A nanobody against a cyanobacterial DUF1830 protein

An aspartate sits among the isoleucines and leucine of a strand, one negative charge in an otherwise greasy stretch. That strand, a neighbouring helix and the adjoining loops form the binding site on our target, a DUF1830 domain-containing protein from Cyanophyceae. Every structure and effect on binding here is a model's informed guess, not a measurement.

Target: MLKITYLEDGIYVEYLSKTVETWKAARTIFSLRAAVSIYLESSTACLILQIDLPHLTSLTKLAEEELIDIILCDEEYVELSLLGTWVSQSKDSEEGTFVCDLGHENENLLYKLWQESQIGTSVVSE

Starting nanobody: QVQLQESGGGLVQAGGSLRLSCAASGSSESIAYMGWYRQAPGKQREFVAISIGPNTDYAGSVKGRFTISRDNAKNTVYLQMNSLEPEDTAVYYCNVKAGRRRYWGQGTQVTVSA

A model of the two together, with the target as the first chain:
């Protein structure tokens, strides 16, 4: 699965070997035992990628399969929309965790593309 | 609403060349990518080529023989098909992603005779 954490200081993407189902079950059990509130909802999340990333062409196959949506933001960036589960401690929180299953190959591709985009962003922001 | 106008199909002998064109019109939304797919009789539609930003990619069966290009000023995508083989016989479809929607052309027949 992909796990995308949205925090005030940034967006963090993890590629994990477990499924969303397994992760949600464990997270729910932990929250009940710890008496911590948990909110889960079907939602979309977005990632912004540079349009010039070499392997971006591989994402168009995922878009054809309706697993993701690809939208041009401007001449330099695309928005990827992902469908999955939003997990937060409070309703309407802007901070939280988004999880989705896309299959191992697709998740690895997105994880690598995100890492490449972050390296390019760091260099540009000097 | 996007309208797609495809042209350039026809009958050609094996080893010949054709150039397909697809012009997109009527969209106020930016085009994320443009590409080509094909469908032979009794088969599923298959990927041929894609153009997104500066990047292009091809199906393995056409790589080195086909070239995709774009004219962004005209919102037009081209497919230059060289060294055509009878196995390339299919209806070729233009595909355009504009805004949140994907648009398909009506298709153009390409027939390659032995």
């Amino acid at each position: 699965m992909l796990k995308i954490t949205y925090l005030e200081d940034g967006i963090y993407v993890e590629y994990l070997s477990k499924t969303v189902e397994t992760w949600k079950a464990a997270r729910t059990i932990f929250s009940l035992r710890a008496a911590v509130s948990i909110y889960l909802e079907s939602s979309t999340a977005c990632l912004i990628l540079q349009i010039d990333l070499p392997h971006l062409t591989s994402l168009t196959k995922l878009a054809e399969e309706e697993l993701i949506d690809i939208i041009l933001c401007d001449e330099e960036y695309v928005e990827l929309s992902l469908l999955g589960t939003w997990v937060s401690q409070s309703k309407d929180s802007e901070e939280g965790t988004f999880v989705c299953d896309l299959g191992h190959e697709n998740e690895n591709l997105l994880y690598k593309l995100w890492q490449e985009s972050q390296i390019g962003t760091s260099v540009v922001s000097e | 609403q996007v309208q797609l106008q495809e042209s350039g199909g026809g009958l050609v002998q094996a080893g010949g060349s054709l150039r397909l064109s697809c012009a997109a019109s009527g969209s106020s939304e930016s085009i994320a990518y443009m590409g080509w797919y094909r469908q032979a009789p009794g088969k599923q539609r298959e990927f041929v080529a894609i153009s997104i930003g500066p990047n292009t990619d091809y199906a393995g069966s056409v790589k080195g023989r086909f070239t995709i290009s774009r004219d962004n000023a005209k919102n037009t995508v081209y497919l230059q098909m060289n060294s055509l083989e009878p196995e390339d016989t299919a209806v070729y479809y233009c595909n355009v992603k504009a805004g949140r929607r994907r648009y398909w052309g009506q298709g153009t027949q390409v027939t390659v005779s032995a």

Numbering runs sequentially along each chain, without an antibody scheme. The binder's CDR1 and CDR3 loops meet the target strand around that aspartate, Asp69, while CDR2 meets the helix at Leu56 to Thr60 and the loop before it. Each variant is built on and compared with the template, the best design so far.

Variant 1. In p.Ala32Leu/p.Asn55Ala, binder Ala32 starts against target Leu72, while binder Asn55 touches target Pro54 and hydrogen-bonds to the Leu53 backbone. The variant is predicted to bind far more loosely than the template. No reliable complex emerges. Alanine cannot make the side-chain hydrogen bond, a plausible cost, but this pair does not separate the mutations.

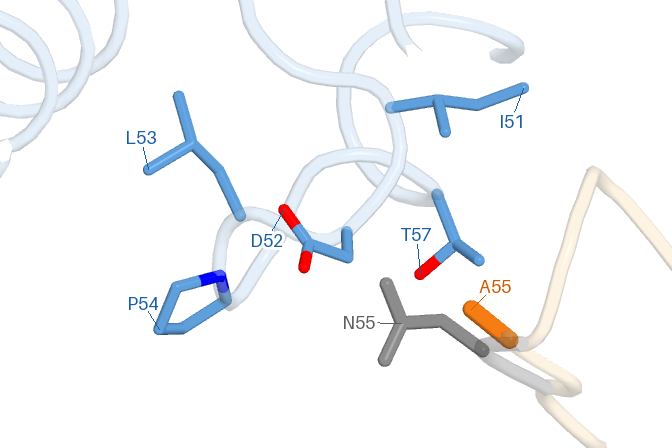
Close-up of p.Asn55Ala near target Asp52, Leu53 and Pro54, with the old side chain gray, the new one orange and target residues blue. The close-ups each come from a single predicted structure, whose polar contacts are dashed; the text follows the consensus of the predictions, so the two can differ.

Variant 2. The mutation p.Ile52Leu changes a CDR2 residue resting on target Leu56 and Thr57. With it, the target is expected to find a tighter partner. Leu52 keeps Leu56 and trades Thr57 for Ile51, so moving the branch outward probably suits this hydrophobic patch. This variant becomes the template.

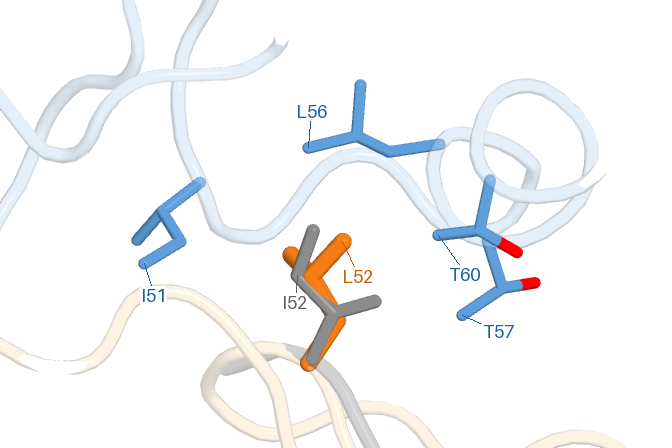
Close-up of p.Ile52Leu with target Ile51, Leu56, Thr57 and Thr60.

Variant 3. Next, p.Ile50Tyr replaces a CDR2 side chain lying on target Thr57 and Thr60. Predicted binding drops sharply. The model cannot place the binder with confidence; perhaps a ring is too bulky this close to the helix.

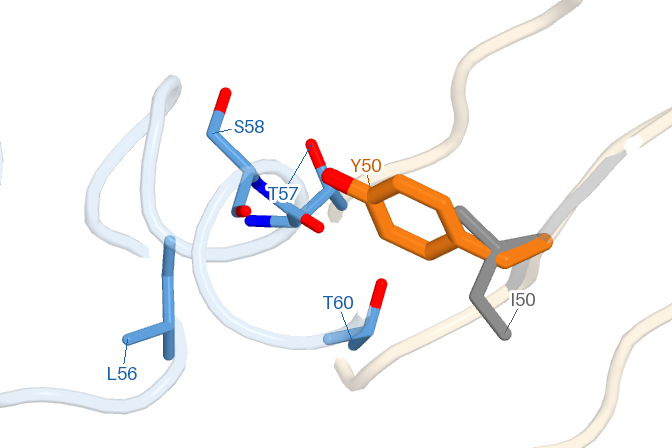
The p.Ile50Tyr variant laid onto the earlier pose, near target Thr57 and Thr60.

Variant 4. In p.Lys97Gln/p.Arg102His, binder Lys97 begins in a salt bridge with target Asp69, and binder Arg102 lies against target Glu64, hydrogen-bonding to the Ala63 and Glu64 backbone. The binder is likely much looser than the template in the model. Its placement is uncertain. Removing positive charge opposite an acidic surface may be the cause, though either mutation could dominate.

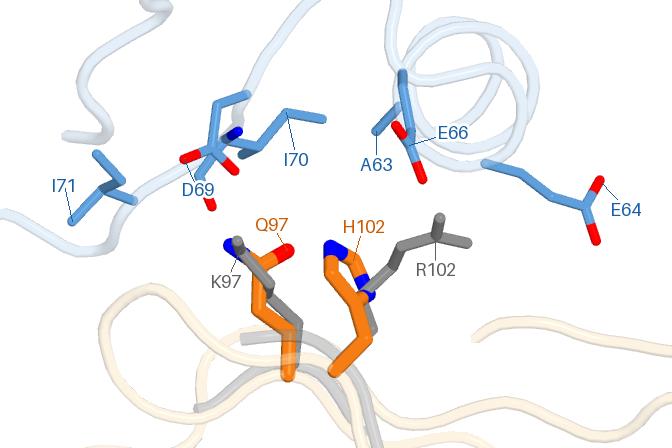
The p.Lys97Gln/p.Arg102His variant laid onto the earlier pose, near target Glu64, Glu66 and Asp69.

Variant 5. The mutation p.Gly99Asp adds a side chain where CDR3 only grazes target Ile70 and Ile71. The target is predicted to find this a far looser partner. The new aspartate brushes target Asp69, where like charges may repel. Elsewhere, binder Ser30 leaves target Leu72, binder Tyr33 leaves target Ile70, and binder Asn55 loses a hydrogen bond that the template makes to the target Asp52 backbone.

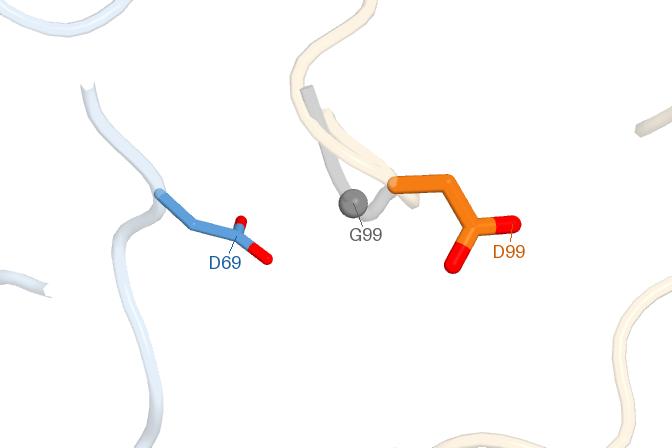
Close-up of p.Gly99Asp beside target Asp69, with the old binder laid onto the new pose.

Variant 6. With p.Ile50Glu/p.Arg100His, the residues replaced are binder Ile50, on target Thr57 and Thr60, and binder Arg100, on target Ile71. Computed binding falls steeply. No dependable arrangement results. Burying a carboxylate against the helix could be costly, as could removing a positive charge near the acidic site.

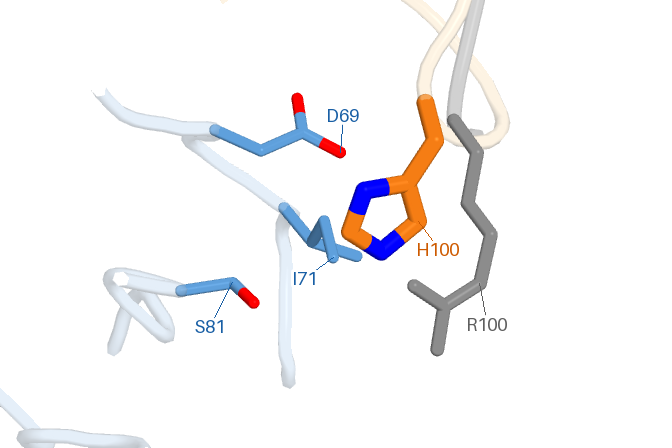
The p.Arg100His mutation laid onto the earlier pose, near target Asp69, Ile71 and Ser81.

Variant 7. The pair p.Ser30Thr/p.Ile50Leu alters binder Ser30, which touches target Leu72, and again binder Ile50 on the helix threonines. Predicted binding is much weaker than the template's. Both new residues keep their predecessors' partners, although binder Asn55 loses its bond to target Asp52. The contacts do little to explain so large a drop.

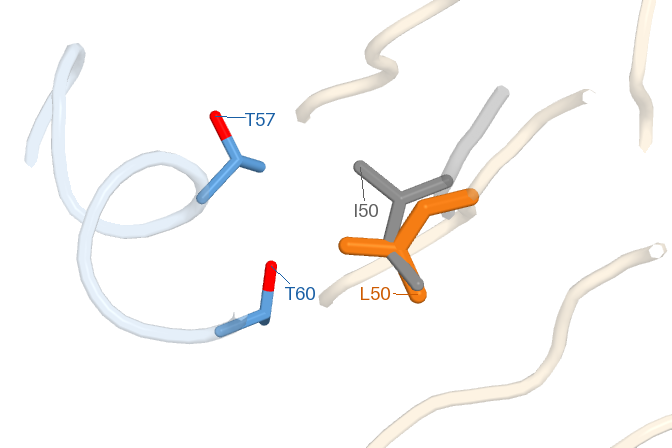
Close-up of p.Ile50Leu with target Thr57 and Thr60.

Variant 8. In p.Leu52Phe, a ring replaces the binder leucine lying against target Ile51 and Leu56. Built this way, the binder is expected to make a much looser partner. Phe52 keeps both neighbours and adds target Thr57, Thr60, Ile70 and Val78, while binder Pro54 gains target Ile51. However, the binder loses Tyr33's contact with target Ile70 and Asn55's bond to target Asp52. The ring may win its contacts by displacing the surrounding loops.

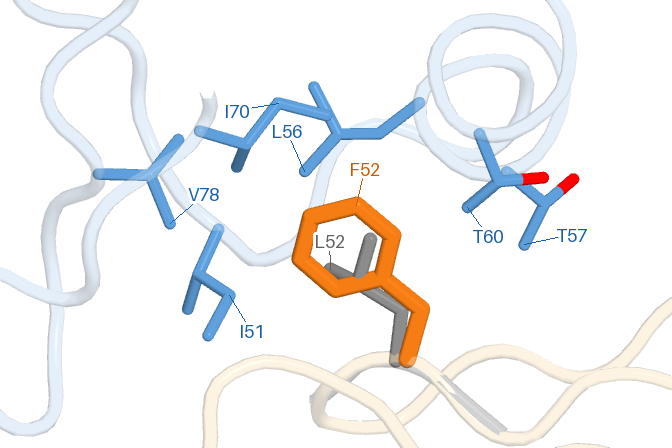
Close-up of p.Leu52Phe among target Ile51, Leu56, Thr57, Thr60, Ile70 and Val78.

Variant 9. The mutations p.Gly53Gln/p.Asp57Arg affect CDR2 residues that only skim target Ile51 and Thr57, respectively. Modelled binding goes down a long way. The complex is too uncertain to read. Glutamine may strain a turn that needs glycine, or arginine may be repelled by nearby target Lys61.

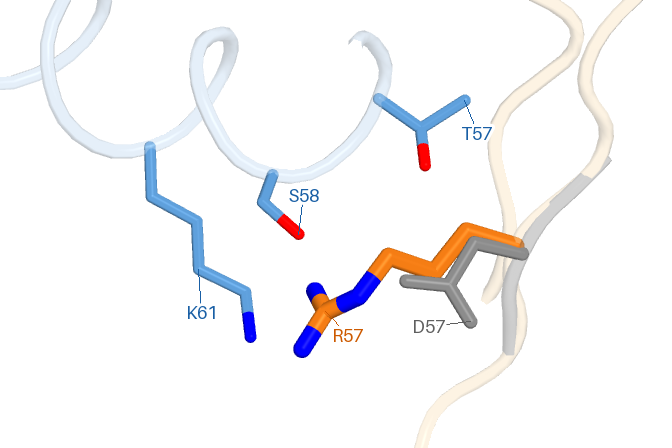
The p.Asp57Arg mutation laid onto the earlier pose, near target Thr57, Ser58 and Lys61.

Variant 10. Alone, p.Lys97Leu replaces the binder lysine paired with target Asp69. The prediction is a far looser binder than the template. No convincing docking remains. Leucine cannot form the salt bridge, and together with the glutamine of variant 4, this suggests that the charge matters.

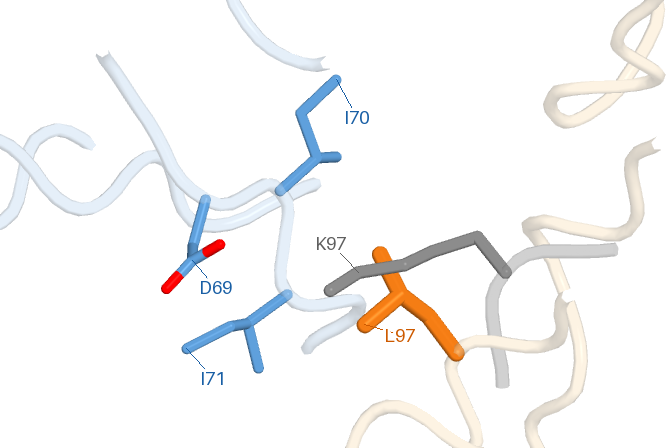
Close-up of p.Lys97Leu with target Asp69, Ile70 and Ile71.

Variant 11. The mutation p.Tyr33Phe removes the hydroxyl from a CDR1 ring touching target Thr60 and Ile70. The target should, by prediction, find this partner much looser. Phe33 keeps Thr60 but loses Ile70; binder Pro54 gains target Ile51, and binder Asn55 loses its bond to target Asp52. The hydroxyl may help seat the ring, although it has no evident hydrogen bond to the target in the template.

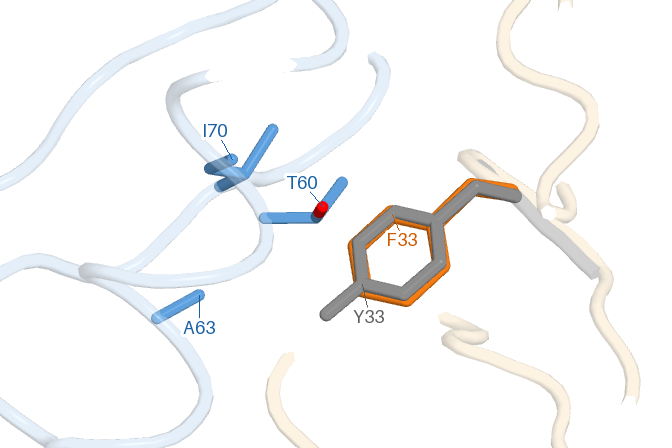
Close-up of p.Tyr33Phe with target Thr60, Ala63 and Ile70.

Variant 12. In p.Ile31Phe/p.Tyr33Glu, binder Ile31 starts in glancing contact with target Leu72, and binder Tyr33 against target Thr60 and Ile70. Expected binding declines sharply. The model settles on no trustworthy complex. Losing the tyrosine could suffice, given variant 11, leaving the effect of Phe31 unknown.

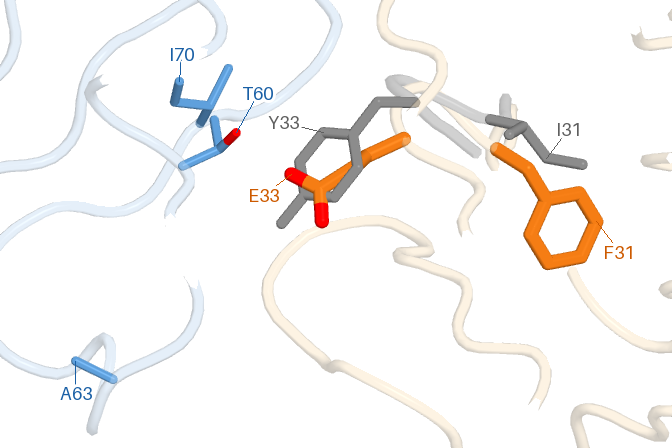
Close-up of p.Ile31Phe/p.Tyr33Glu with target Thr60, Ala63 and Ile70.

Variant 13. With p.Gly99Leu, a hydrophobic side chain replaces the binder glycine that skims target Ile70 and Ile71. The variant is computed to be far looser than the template. Its position on the target is unresolved. Since aspartate also fares badly here, CDR3 probably needs glycine's small size or backbone freedom.

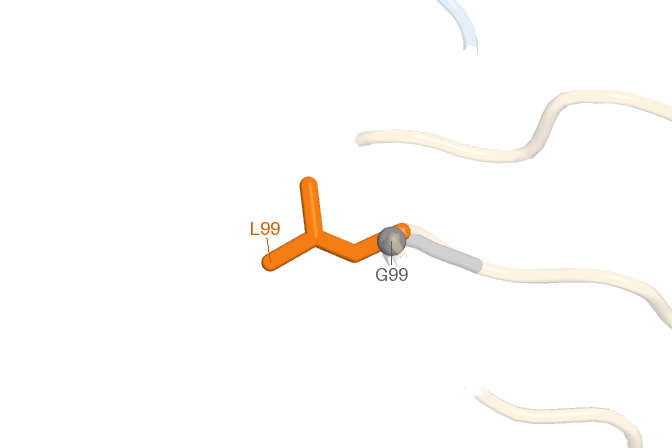
Close-up of p.Gly99Leu, with no target residue near enough to draw.

Variant 14. The pair p.Ser30Asp/p.Arg100Met changes binder residues touching target Leu72 and Ile71, respectively. The target is predicted to meet a much looser partner. There is no reliable geometry to inspect. Both mutations make the binder more negative, which may suit this acidic site poorly, but their effects cannot be separated.

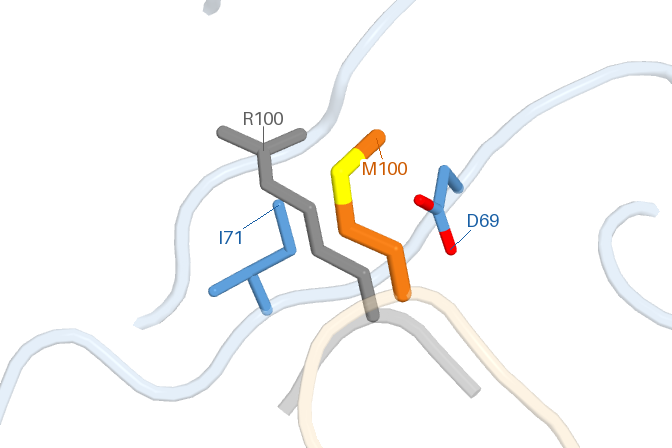
Close-up of p.Arg100Met with target Asp69 and Ile71.

Variant 15. In p.Ala32Leu/p.Arg102Glu, binder Ala32 begins against target Leu72, and binder Arg102 is bonded to the target Ala63 and Glu64 backbone. Predicted binding stays about level, and the template is kept. Leu32 touches target Ile70 and Leu72, while Glu102 sits near the like charge of target Glu65. Binder Asp57 gains a salt bridge to target Lys61, and binder Leu52 and Pro54 add target Thr57 and Ile51. The binder loses Ser30's contact with Leu72, Tyr33's with Ile70 and Asn55's bond to Leu53. Gains and losses may cancel. Tolerance of Leu32 and Glu102 here casts suspicion on p.Asn55Ala in variant 1 and p.Lys97Gln in variant 4.

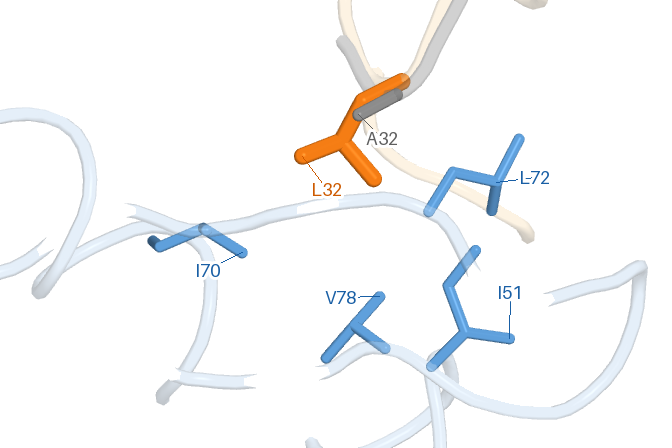
Close-up of p.Ala32Leu with target Ile51, Ile70, Leu72 and Val78.

Variant 16. The pair p.Arg101Gly/p.Arg102Lys replaces binder Arg101, which has no steady target contact, and binder Arg102, which holds the target Ala63 and Glu64 backbone. This binder is predicted to be tighter than the template. Gly101 also lacks a steady partner. Lys102 keeps the Ala63 backbone bond and touches Glu64, giving up the Glu64 backbone bond but gaining a salt bridge to target Glu66. Binder Tyr33 now touches target Ala63 and hydrogen-bonds to Glu64, and binder Pro54 reaches target Ile51. Lysine may fit the acidic patch better, or glycine may let CDR3 settle. Both mutations are carried forward.

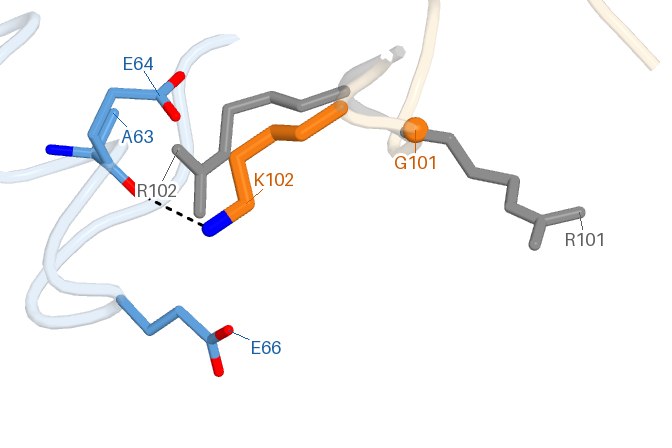
Close-up of p.Arg101Gly/p.Arg102Lys with target Ala63, Glu64 and Glu66.

Variant 16 is the best design overall, carrying p.Ile52Leu/p.Arg101Gly/p.Arg102Lys. It is predicted to bind far better than the starting nanobody, with moderate confidence in the modelled interface.

Final nanobody: QVQLQESGGGLVQAGGSLRLSCAASGSSESIAYMGWYRQAPGKQREFVAISLGPNTDYAGSVKGRFTISRDNAKNTVYLQMNSLEPEDTAVYYCNVKAGRGKYWGQGTQVTVSA

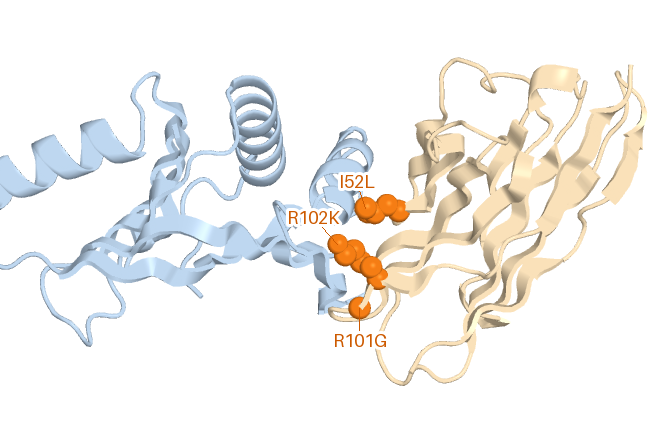
The final complex, with the target pale blue, the binder pale orange and side chains that differ from the start as orange spheres.

What does this target want? The predictions favor a closely fitted hydrophobic centre: binder Leu52, in preference to isoleucine or phenylalanine, against target Ile51 and Leu56, and binder Ile50 on target Thr57 and Thr60. They favor tyrosine at binder position 33, against target Thr60, Ala63 and Glu64, and glycine at binder position 99.

Around that centre, they favor positive side chains facing the target's acids. Binder Lys97 pairs with Asp69, the best-supported case; in the final model, binder Arg100 joins it and binder Lys102 reaches Glu66. Binder Asn55, bonded to the target Asp52 and Leu53 backbone, and binder Ser30, on target Leu72, also look worth keeping, although positions 30, 55, 100 and 102 are changed only in pairs. The predictions argue against aromatic rings at binder positions 50 and 52, stripping the hydroxyl from Tyr33, adding bulk at 99 and removing the charge at 97.